The target is chorismate mutase from Peptoniphilus coxii.

Target sequence: MERLRMEIDAIDDDVIRLLEKRFALSRAIGEEKKKEKREVKDGKRETFILEKIEKLAPEYNGEIALLYARLFELSRGLQA

Starting nanobody, numbered sequentially along the chain: QVQLVETGGGLVQAGGSLRLSCVASGGTFIILIMGWFRQAPGKERDFVAGITWGGGDAYYQDSVKGRFTISRDNAKNTVYLQMNSLKPEDTAVYYCKAHIVIRRRPLRALSVWGRGTLVTVSS

Modelled complex:
């Protein structure tokens, strides 16, 4: 039990750090699209990621897909 | 088993309009994105339009932008495609596609396709 909690804690550290970086990149991408007058929303990219989740996460793809759906909404908010 | 059923296809003259509907049903599930693809004889399925279920953000292939409008009714698990100013090159079987999560343990994400509805646009 204690070892499993320590392993999750280490994973959560990495997940939090990666999410921070991902949101920063999402905001930066949004700023670049505004400068170039390109569309901020790219639904093809989001569906590509959802299909990747189905393939790469054989056991927990449903949980991950729900998280990414929310992540997409938050990321779009940073790009607006 | 989640099923998608398209309706609204048919024969129409160039310049005309059609409205496609697609209803998702069969069990308990969460829709993430729904959309439309089309396939002309001998070609691969091409993306037409999609819409996010949470925010209702619509996106379109360039060739249909301004002529087609995608919309949804969350309460009915239904996506619509309003097709205006139809051209002979829009002739195809139109397929509904959904990215869903099935509510079971663990949750399962999958893509589901409809059986298609034929749209024929005559000169």
């Amino acid at each position: 039990m204690e070892r499993l909690r320590m392993e999750i804690d280490a994973i959560d550290d990495d997940v939090i750090r990666l999410l921070e970086k991902r949101f920063a990149l999402s905001r930066a991408i949004g700023e670049e699209k505004k400068k170039e007058k390109r569309e901020v929303k790219d639904g093809k990219r989001e569906t590509f990621i959802l299909e990747k989740i189905e393939k790469l996460a054989p056991e927990y793809n449903g949980e991950i897909a729900l998280l990414y759906a929310r992540l997409f909404e938050l990321s779009r908010g940073l790009q607006a | 088993q989640v099923q998608l059923v398209e309706t609204g296809g048919g024969l129409v003259q160039a310049g005309g309009s059609l409205r496609l509907s697609c209803v998702a049903s069969g069990g308990t599930f969460i829709i993430l994105i729904m959309g439309w693809f089309r396939q002309a004889p001998g070609k691969e399925r091409d993306f037409v339009a999609g819409i996010t279920w949470g925010g209702g953000d619509a996106y379109y292939q360039d060739s249909v932008k301004g002529r087609f409008t995608i919309s949804r009714d969350n309460a009915k698990n239904t996506v619509y495609l309003q097709m205006n100013s139809l051209k002979p090159e829009d002739t195809a079987v139109y397929y509904c596609k959904a990215h869903i999560v099935i509510r079971r343990r663990p949750l399962r994400a999958l893509s589901v396709w409809g059986r298609g509805t034929l749209v024929t646009v005559s000169s």

All structures here are computed rather than measured, as is every verdict on whether a mutation strengthens, weakens or preserves binding.

## Step 1: p.Asp57Ser

The mutation p.Asp57Ser seems not to matter for predicted binding. In the binder's CDR2, Asp57 forms a salt bridge with target Arg76, while serine hydrogen-bonds to the same arginine and rests against it. A neutral side chain does about as well, which suggests that the charge adds little here. The starting design stays.

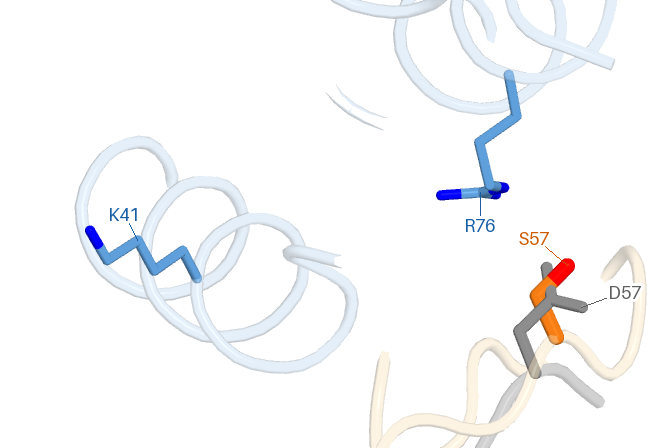
Close-up of p.Asp57Ser, with the old side chain in gray, the new one in orange, and target Lys41 and Arg76 in blue. These views use one predicted model apiece and draw its polar contacts as dashes; the description keeps to bonds found in a majority of the models.

## Step 2: p.Asp57Phe

Between the starting design and the p.Asp57Phe variant, the better predicted binder is the variant. The salt bridge gives way to a ring lying against target Glu39 and Arg76. Charged residues offer packing surface too, through their methylene groups and arginine's flat guanidinium, and covering it may be worth more than the ion pair. Phe57 is carried forward.

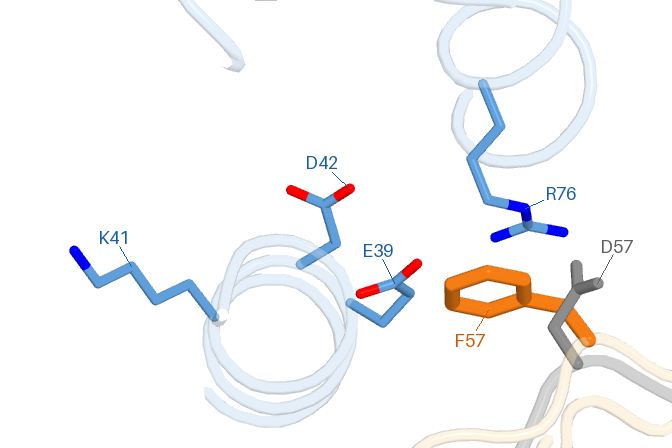
The p.Asp57Phe mutation beside target Glu39, Lys41, Asp42 and Arg76.

## Step 3: p.Arg108Asn and p.Ala109Gln

Consider p.Arg108Asn with p.Ala109Gln, both in CDR3. Relative to the best design so far, predicted affinity is lowered. Binder Arg108 only grazes target Asn61 and Gly62, whereas asparagine hydrogen-bonds to Asn61. Binder Gln109 keeps alanine's backbone hydrogen bond and packing with Asn61, and it also reaches target Ala65 and bonds to the backbone of target Leu50.

These added contacts don't explain the loss, and neither mutation can be blamed individually. Both are dropped.

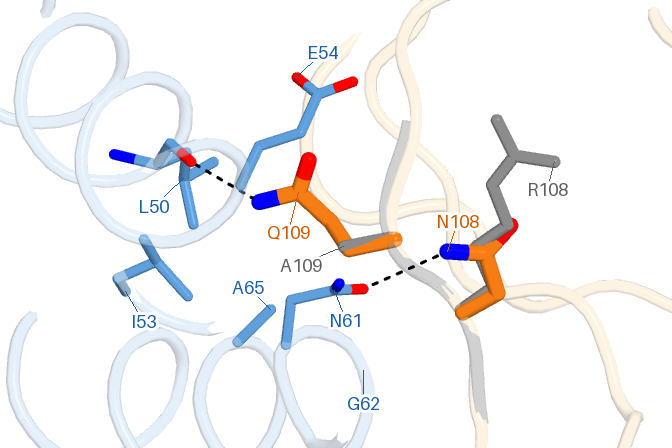
The p.Arg108Asn and p.Ala109Gln mutations with target Leu50, Ile53, Glu54, Asn61, Gly62 and Ala65.

## Step 4: p.Ile30Met and p.Phe57Glu

Per the model, p.Ile30Met with p.Phe57Glu probably impairs recognition of the target severely. In CDR1, methionine touches target Leu66 just as isoleucine does. At binder position 57, glutamate stays against target Arg76, without a salt bridge, and loses the ring's contact with target Glu39. Placing an acid near Glu39 may be unfavorable, but the methionine could also contribute. Neither is kept.

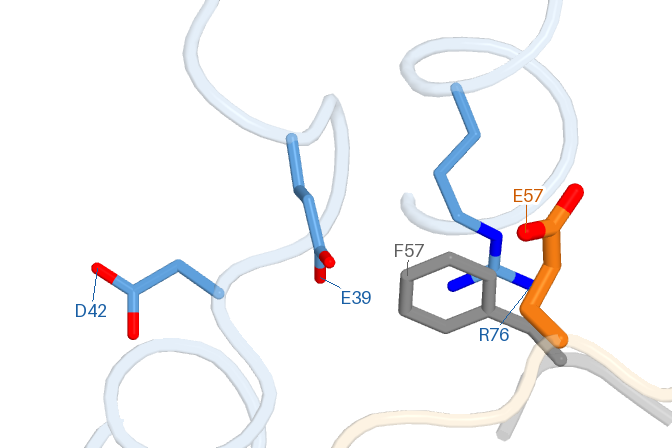
The p.Phe57Glu mutation with target Glu39, Asp42 and Arg76.

## Step 5: p.Ile33Leu

The computed result for p.Ile33Leu is weaker binding. Ile33, in the binder's CDR1, sits against target Thr47 and Leu50. Leucine retains only Leu50, and the neighboring binder Leu32 loses its own contact with that residue. Since the two side chains are isomers, the fit against this helix probably depends on where the chain branches. Ile33 stays.

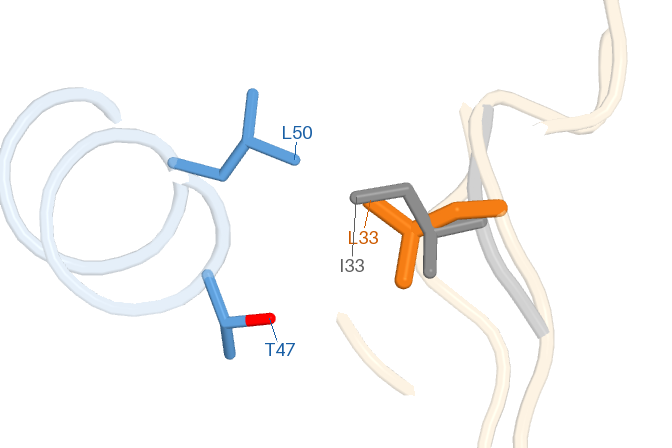
The p.Ile33Leu mutation next to target Thr47 and Leu50.

## Step 6: p.Leu107Ser

In the prediction, p.Leu107Ser seems to make no real difference to binding. Serine gives up leucine's packing against target Glu63 but still touches target Gly62, and the hydrogen bonds from this CDR3 backbone to both residues survive. That suggests the main chain does much of the work here. With nothing gained, the binder keeps Leu107.

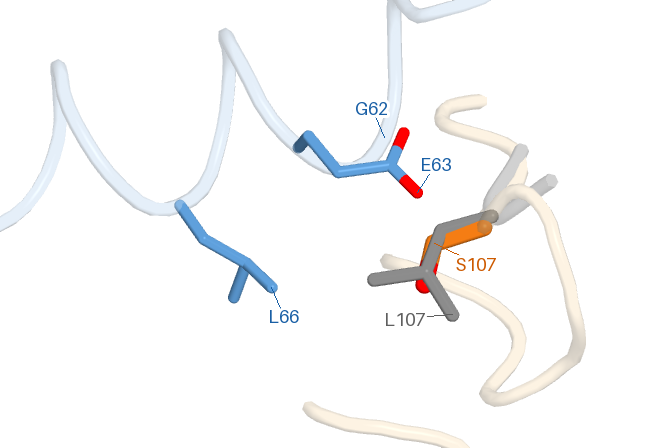
The p.Leu107Ser mutation with target Gly62, Glu63 and Leu66.

## Step 7: p.Tyr59Trp

Of the best design so far and its p.Tyr59Trp variant, neither is predicted to be the better binder. Tyr59 in CDR2 lies over target Gly43, where the lack of a side chain lets a ring approach the helix closely. Tryptophan holds that contact and extends to target Thr47, apparently without benefit. Tyrosine is retained.

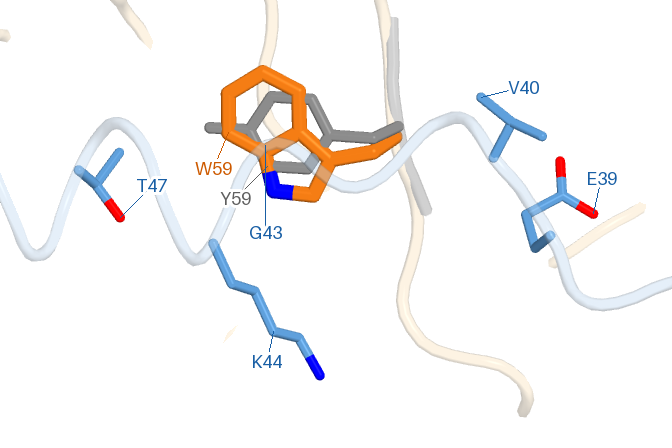
The p.Tyr59Trp mutation with target Glu39, Val40, Gly43, Lys44 and Thr47.

## Step 8: p.Ser111Thr

Take p.Ser111Thr: relative to the best design so far, expected affinity is raised. Ser111 in CDR3 hardly reaches target Glu54, while threonine hydrogen-bonds to it through both backbone and side chain. Threonine keeps the hydroxyl and adds a methyl group that limits its conformations, which may hold it in position for the carboxylate. Thr111 is carried forward.

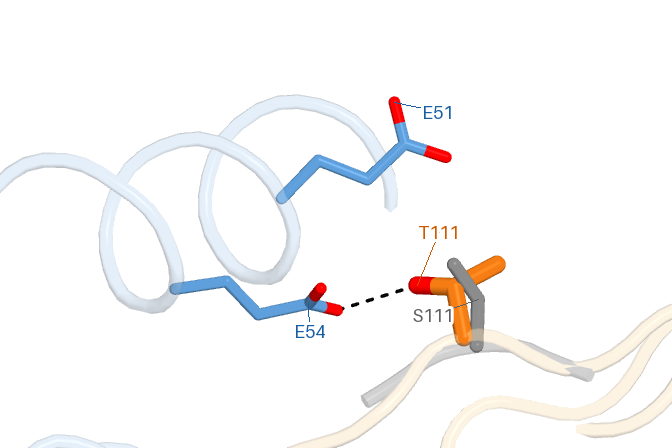
The p.Ser111Thr mutation beside target Glu51 and Glu54.

## Step 9: p.Thr111Asn

According to the model, p.Thr111Asn probably impairs recognition. Both hydrogen bonds to target Glu54 disappear, leaving asparagine only brushing it and target Glu51. Elsewhere, binder Phe47 and Tyr59 lose contact with target Val40, although binder Phe57 gains target Asp42. Polarity alone appears insufficient at position 111, where the longer amide may have the wrong geometry. Threonine stays.

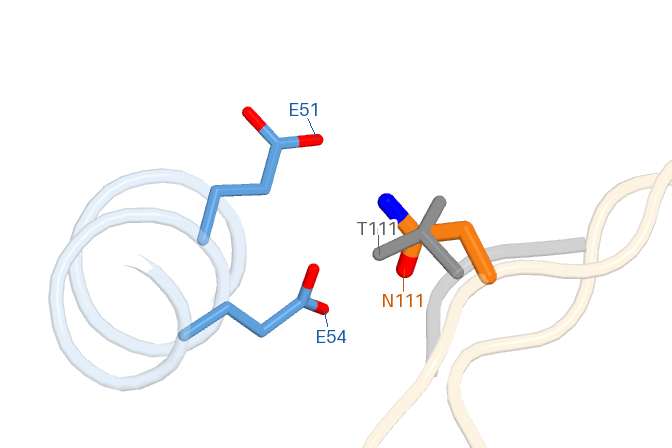
The p.Thr111Asn mutation beside target Glu51 and Glu54.

## Step 10: p.Val101Met

For p.Val101Met, the calculation gives far weaker binding. Val101 in CDR3 nestles against target Gly62 and Leu66. With methionine, the complex cannot be modelled reliably, so there are no new contacts to interpret. A long side chain may not fit where compact valine does, but that is only an inference. Valine is kept.

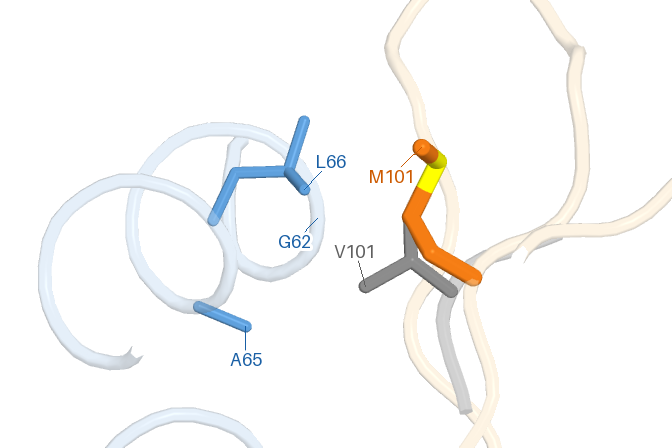
The p.Val101Met mutation with target Gly62, Ala65 and Leu66.

## Step 11: p.Phe57Asp

The reversion p.Phe57Asp seems to hurt predicted binding. Aspartate restores the salt bridge with target Arg76 in place of the ring's packing, and binder Tyr59 loses its contact with target Val40. This agrees with step 2, now with Thr111 in the binder: the site appears to prefer an aromatic surface to a complementary charge. Phe57 remains.

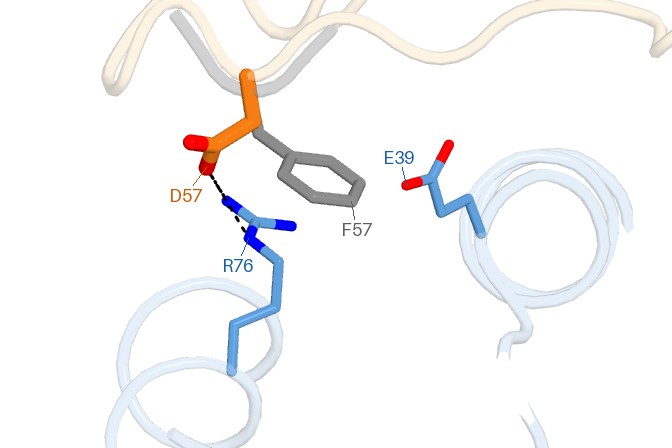
The p.Phe57Asp mutation next to target Glu39 and Arg76.

## Step 12: p.Leu107Val

Between the p.Leu107Val variant and the best design so far, the prediction favors the latter. Leucine contacts target Gly62, Glu63 and Leu66, while valine touches only Gly62 and loses both backbone hydrogen bonds. Binder Pro106 also parts from target Tyr60, and binder Phe47 from target Val40.

Serine preserves those bonds and is tolerated, so smaller size is an unlikely cause. Valine's branching next to the main chain may instead distort the loop. Leu107 stays.

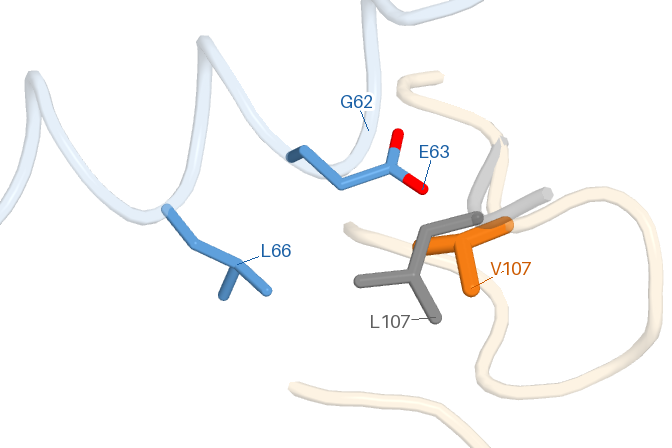
The p.Leu107Val mutation with target Gly62, Glu63 and Leu66.

## Step 13: p.Tyr59Phe

Consider p.Tyr59Phe. Modelled affinity is neither raised nor lowered appreciably. In the best design so far, binder Tyr59 touches target Glu39, Val40 and Gly43. Phenylalanine keeps only Gly43, while binder Phe57 picks up target Asp42. The hydroxyl looks dispensable, but removing it brings no advantage, so tyrosine remains.

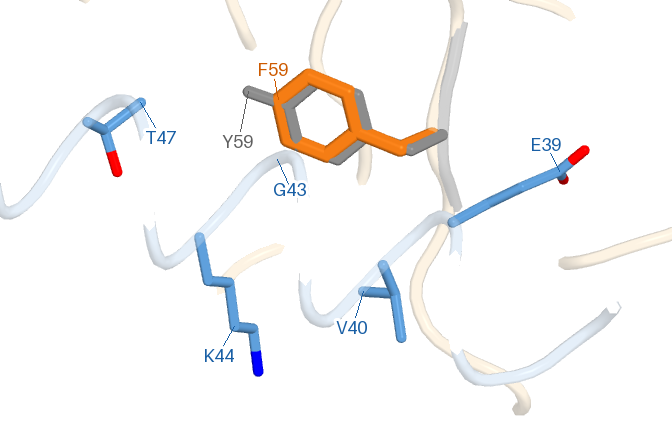
The p.Tyr59Phe mutation with target Glu39, Val40, Gly43, Lys44 and Thr47.

## Step 14: p.Gly55Asp and p.Arg108Lys

Per the model, p.Gly55Asp with p.Arg108Lys probably enhances recognition. Gly55 in CDR2 scarcely meets target Glu73. Aspartate rests against it, makes a backbone hydrogen bond to it and forms a salt bridge with target Arg76, although it also brings two negative charges close together. Binder Lys108, like the arginine, only skims target Asn61 and Gly62. Elsewhere, binder Phe57 gains target Asp42, and framework Asp62 forms a salt bridge with target Lys37.

The contacts point toward Asp55, but neither mutation is tested alone, so the gain belongs to the pair. Both are carried forward.

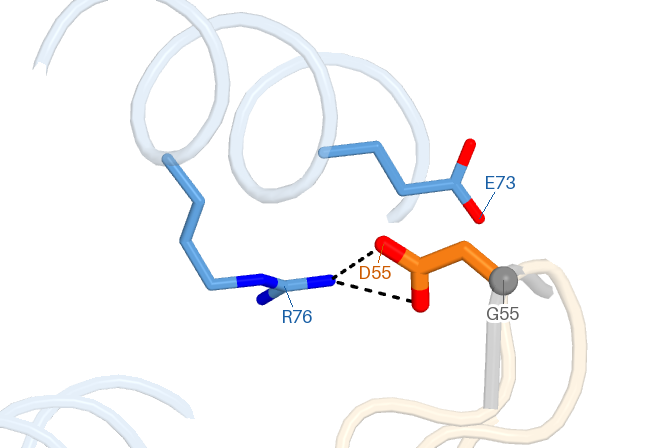
The p.Gly55Asp mutation beside target Glu73 and Arg76.

## Step 15: p.Lys108Tyr

Computed binding is essentially unaltered by p.Lys108Tyr. Lysine and tyrosine both make only glancing contact with target Asn61 and Gly62. Exchanging a flexible cation for an aromatic ring with so little effect suggests that this side chain lies at the margin of the interface. The binder keeps Lys108.

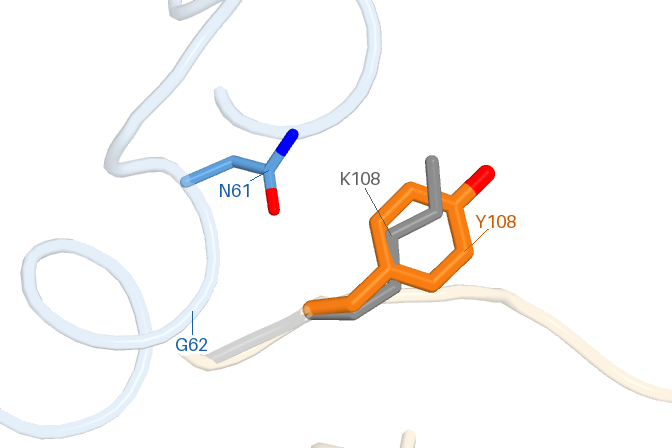
The p.Lys108Tyr mutation next to target Asn61 and Gly62.

## Step 16: p.Tyr59Asn

The mutation p.Tyr59Asn seems to hurt binding in the model. Tyrosine covers target Glu39, Val40 and Gly43, whereas asparagine only just reaches Glu39 and Gly43. Binder Phe57 also loses target Glu39 and Asp42, and the salt bridge from binder Asp62 to target Lys37 breaks. The ring may therefore help seat its neighbors as well. Tyr59 stays.

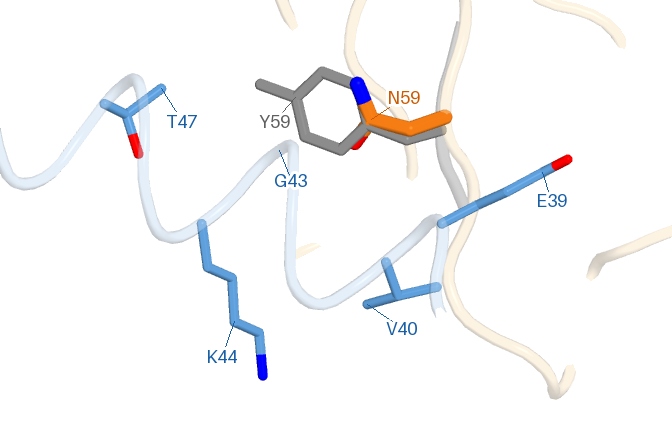
The p.Tyr59Asn mutation with target Glu39, Val40, Gly43, Lys44 and Thr47.

## Step 17: p.Tyr59Gly

Of the best design so far and the p.Tyr59Gly variant, the former is by far the better predicted binder. Glycine replaces tyrosine's packing with no stable target contact. Binder Phe57 again loses target Glu39, and binder Asp62 loses target Lys37. With aromatics interchangeable, asparagine worse and glycine far worse, this position seems to need a broad, flat side chain. The mutation is dropped.

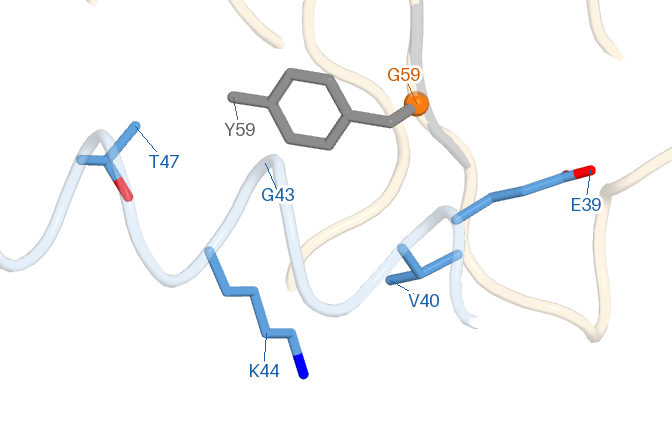
The p.Tyr59Gly mutation with target Glu39, Val40, Gly43, Lys44 and Thr47.

## The final design and what the target wants

The best design overall comes from step 14 and carries p.Gly55Asp, p.Asp57Phe, p.Arg108Lys and p.Ser111Thr. It is predicted to bind far better than the start, with moderate confidence in the modelled interface.

Final sequence: QVQLVETGGGLVQAGGSLRLSCVASGGTFIILIMGWFRQAPGKERDFVAGITWGDGFAYYQDSVKGRFTISRDNAKNTVYLQMNSLKPEDTAVYYCKAHIVIRRRPLKALTVWGRGTLVTVSS

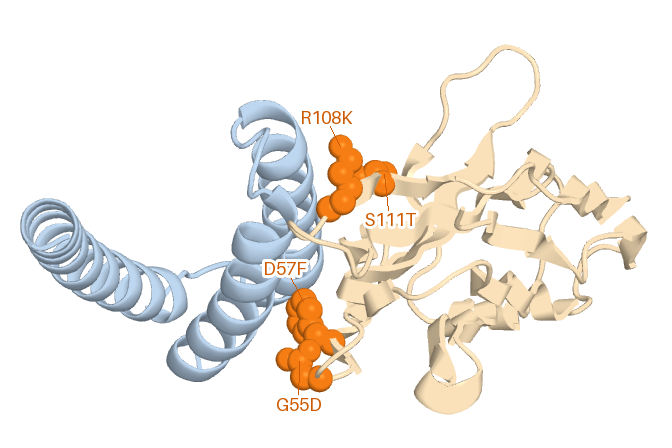
The whole final complex, with the target in pale blue, the binder in pale orange and the side chains that differ from the start as orange spheres.

Against this mostly helical, highly charged surface, the predictions favor aromatic packing from CDR2: phenylalanine at binder position 57 against target Glu39, Asp42 and Arg76, and tyrosine, phenylalanine or tryptophan at 59 over target Gly43. An aspartate reaching target Arg76 from position 55 is favored too, at least together with binder Lys108, which can itself be exchanged for tyrosine.

In CDR1 and CDR3, they favor a precise fit: isoleucine at 33 against target Thr47 and Leu50, compact valine at 101 against target Gly62 and Leu66, and threonine at 111 bonded to target Glu54. Binder position 107 does best with a residue that preserves its backbone hydrogen bonds to target Gly62 and Glu63, as leucine and serine do.

On the binder, the predictions argue against Leu33, Asp57, Asn59, Val107 and Asn111, and strongly against Gly59 and Met101. They also disfavor Asn108 with Gln109 and, strongly, Met30 with Glu57, though those mutations are judged only as pairs.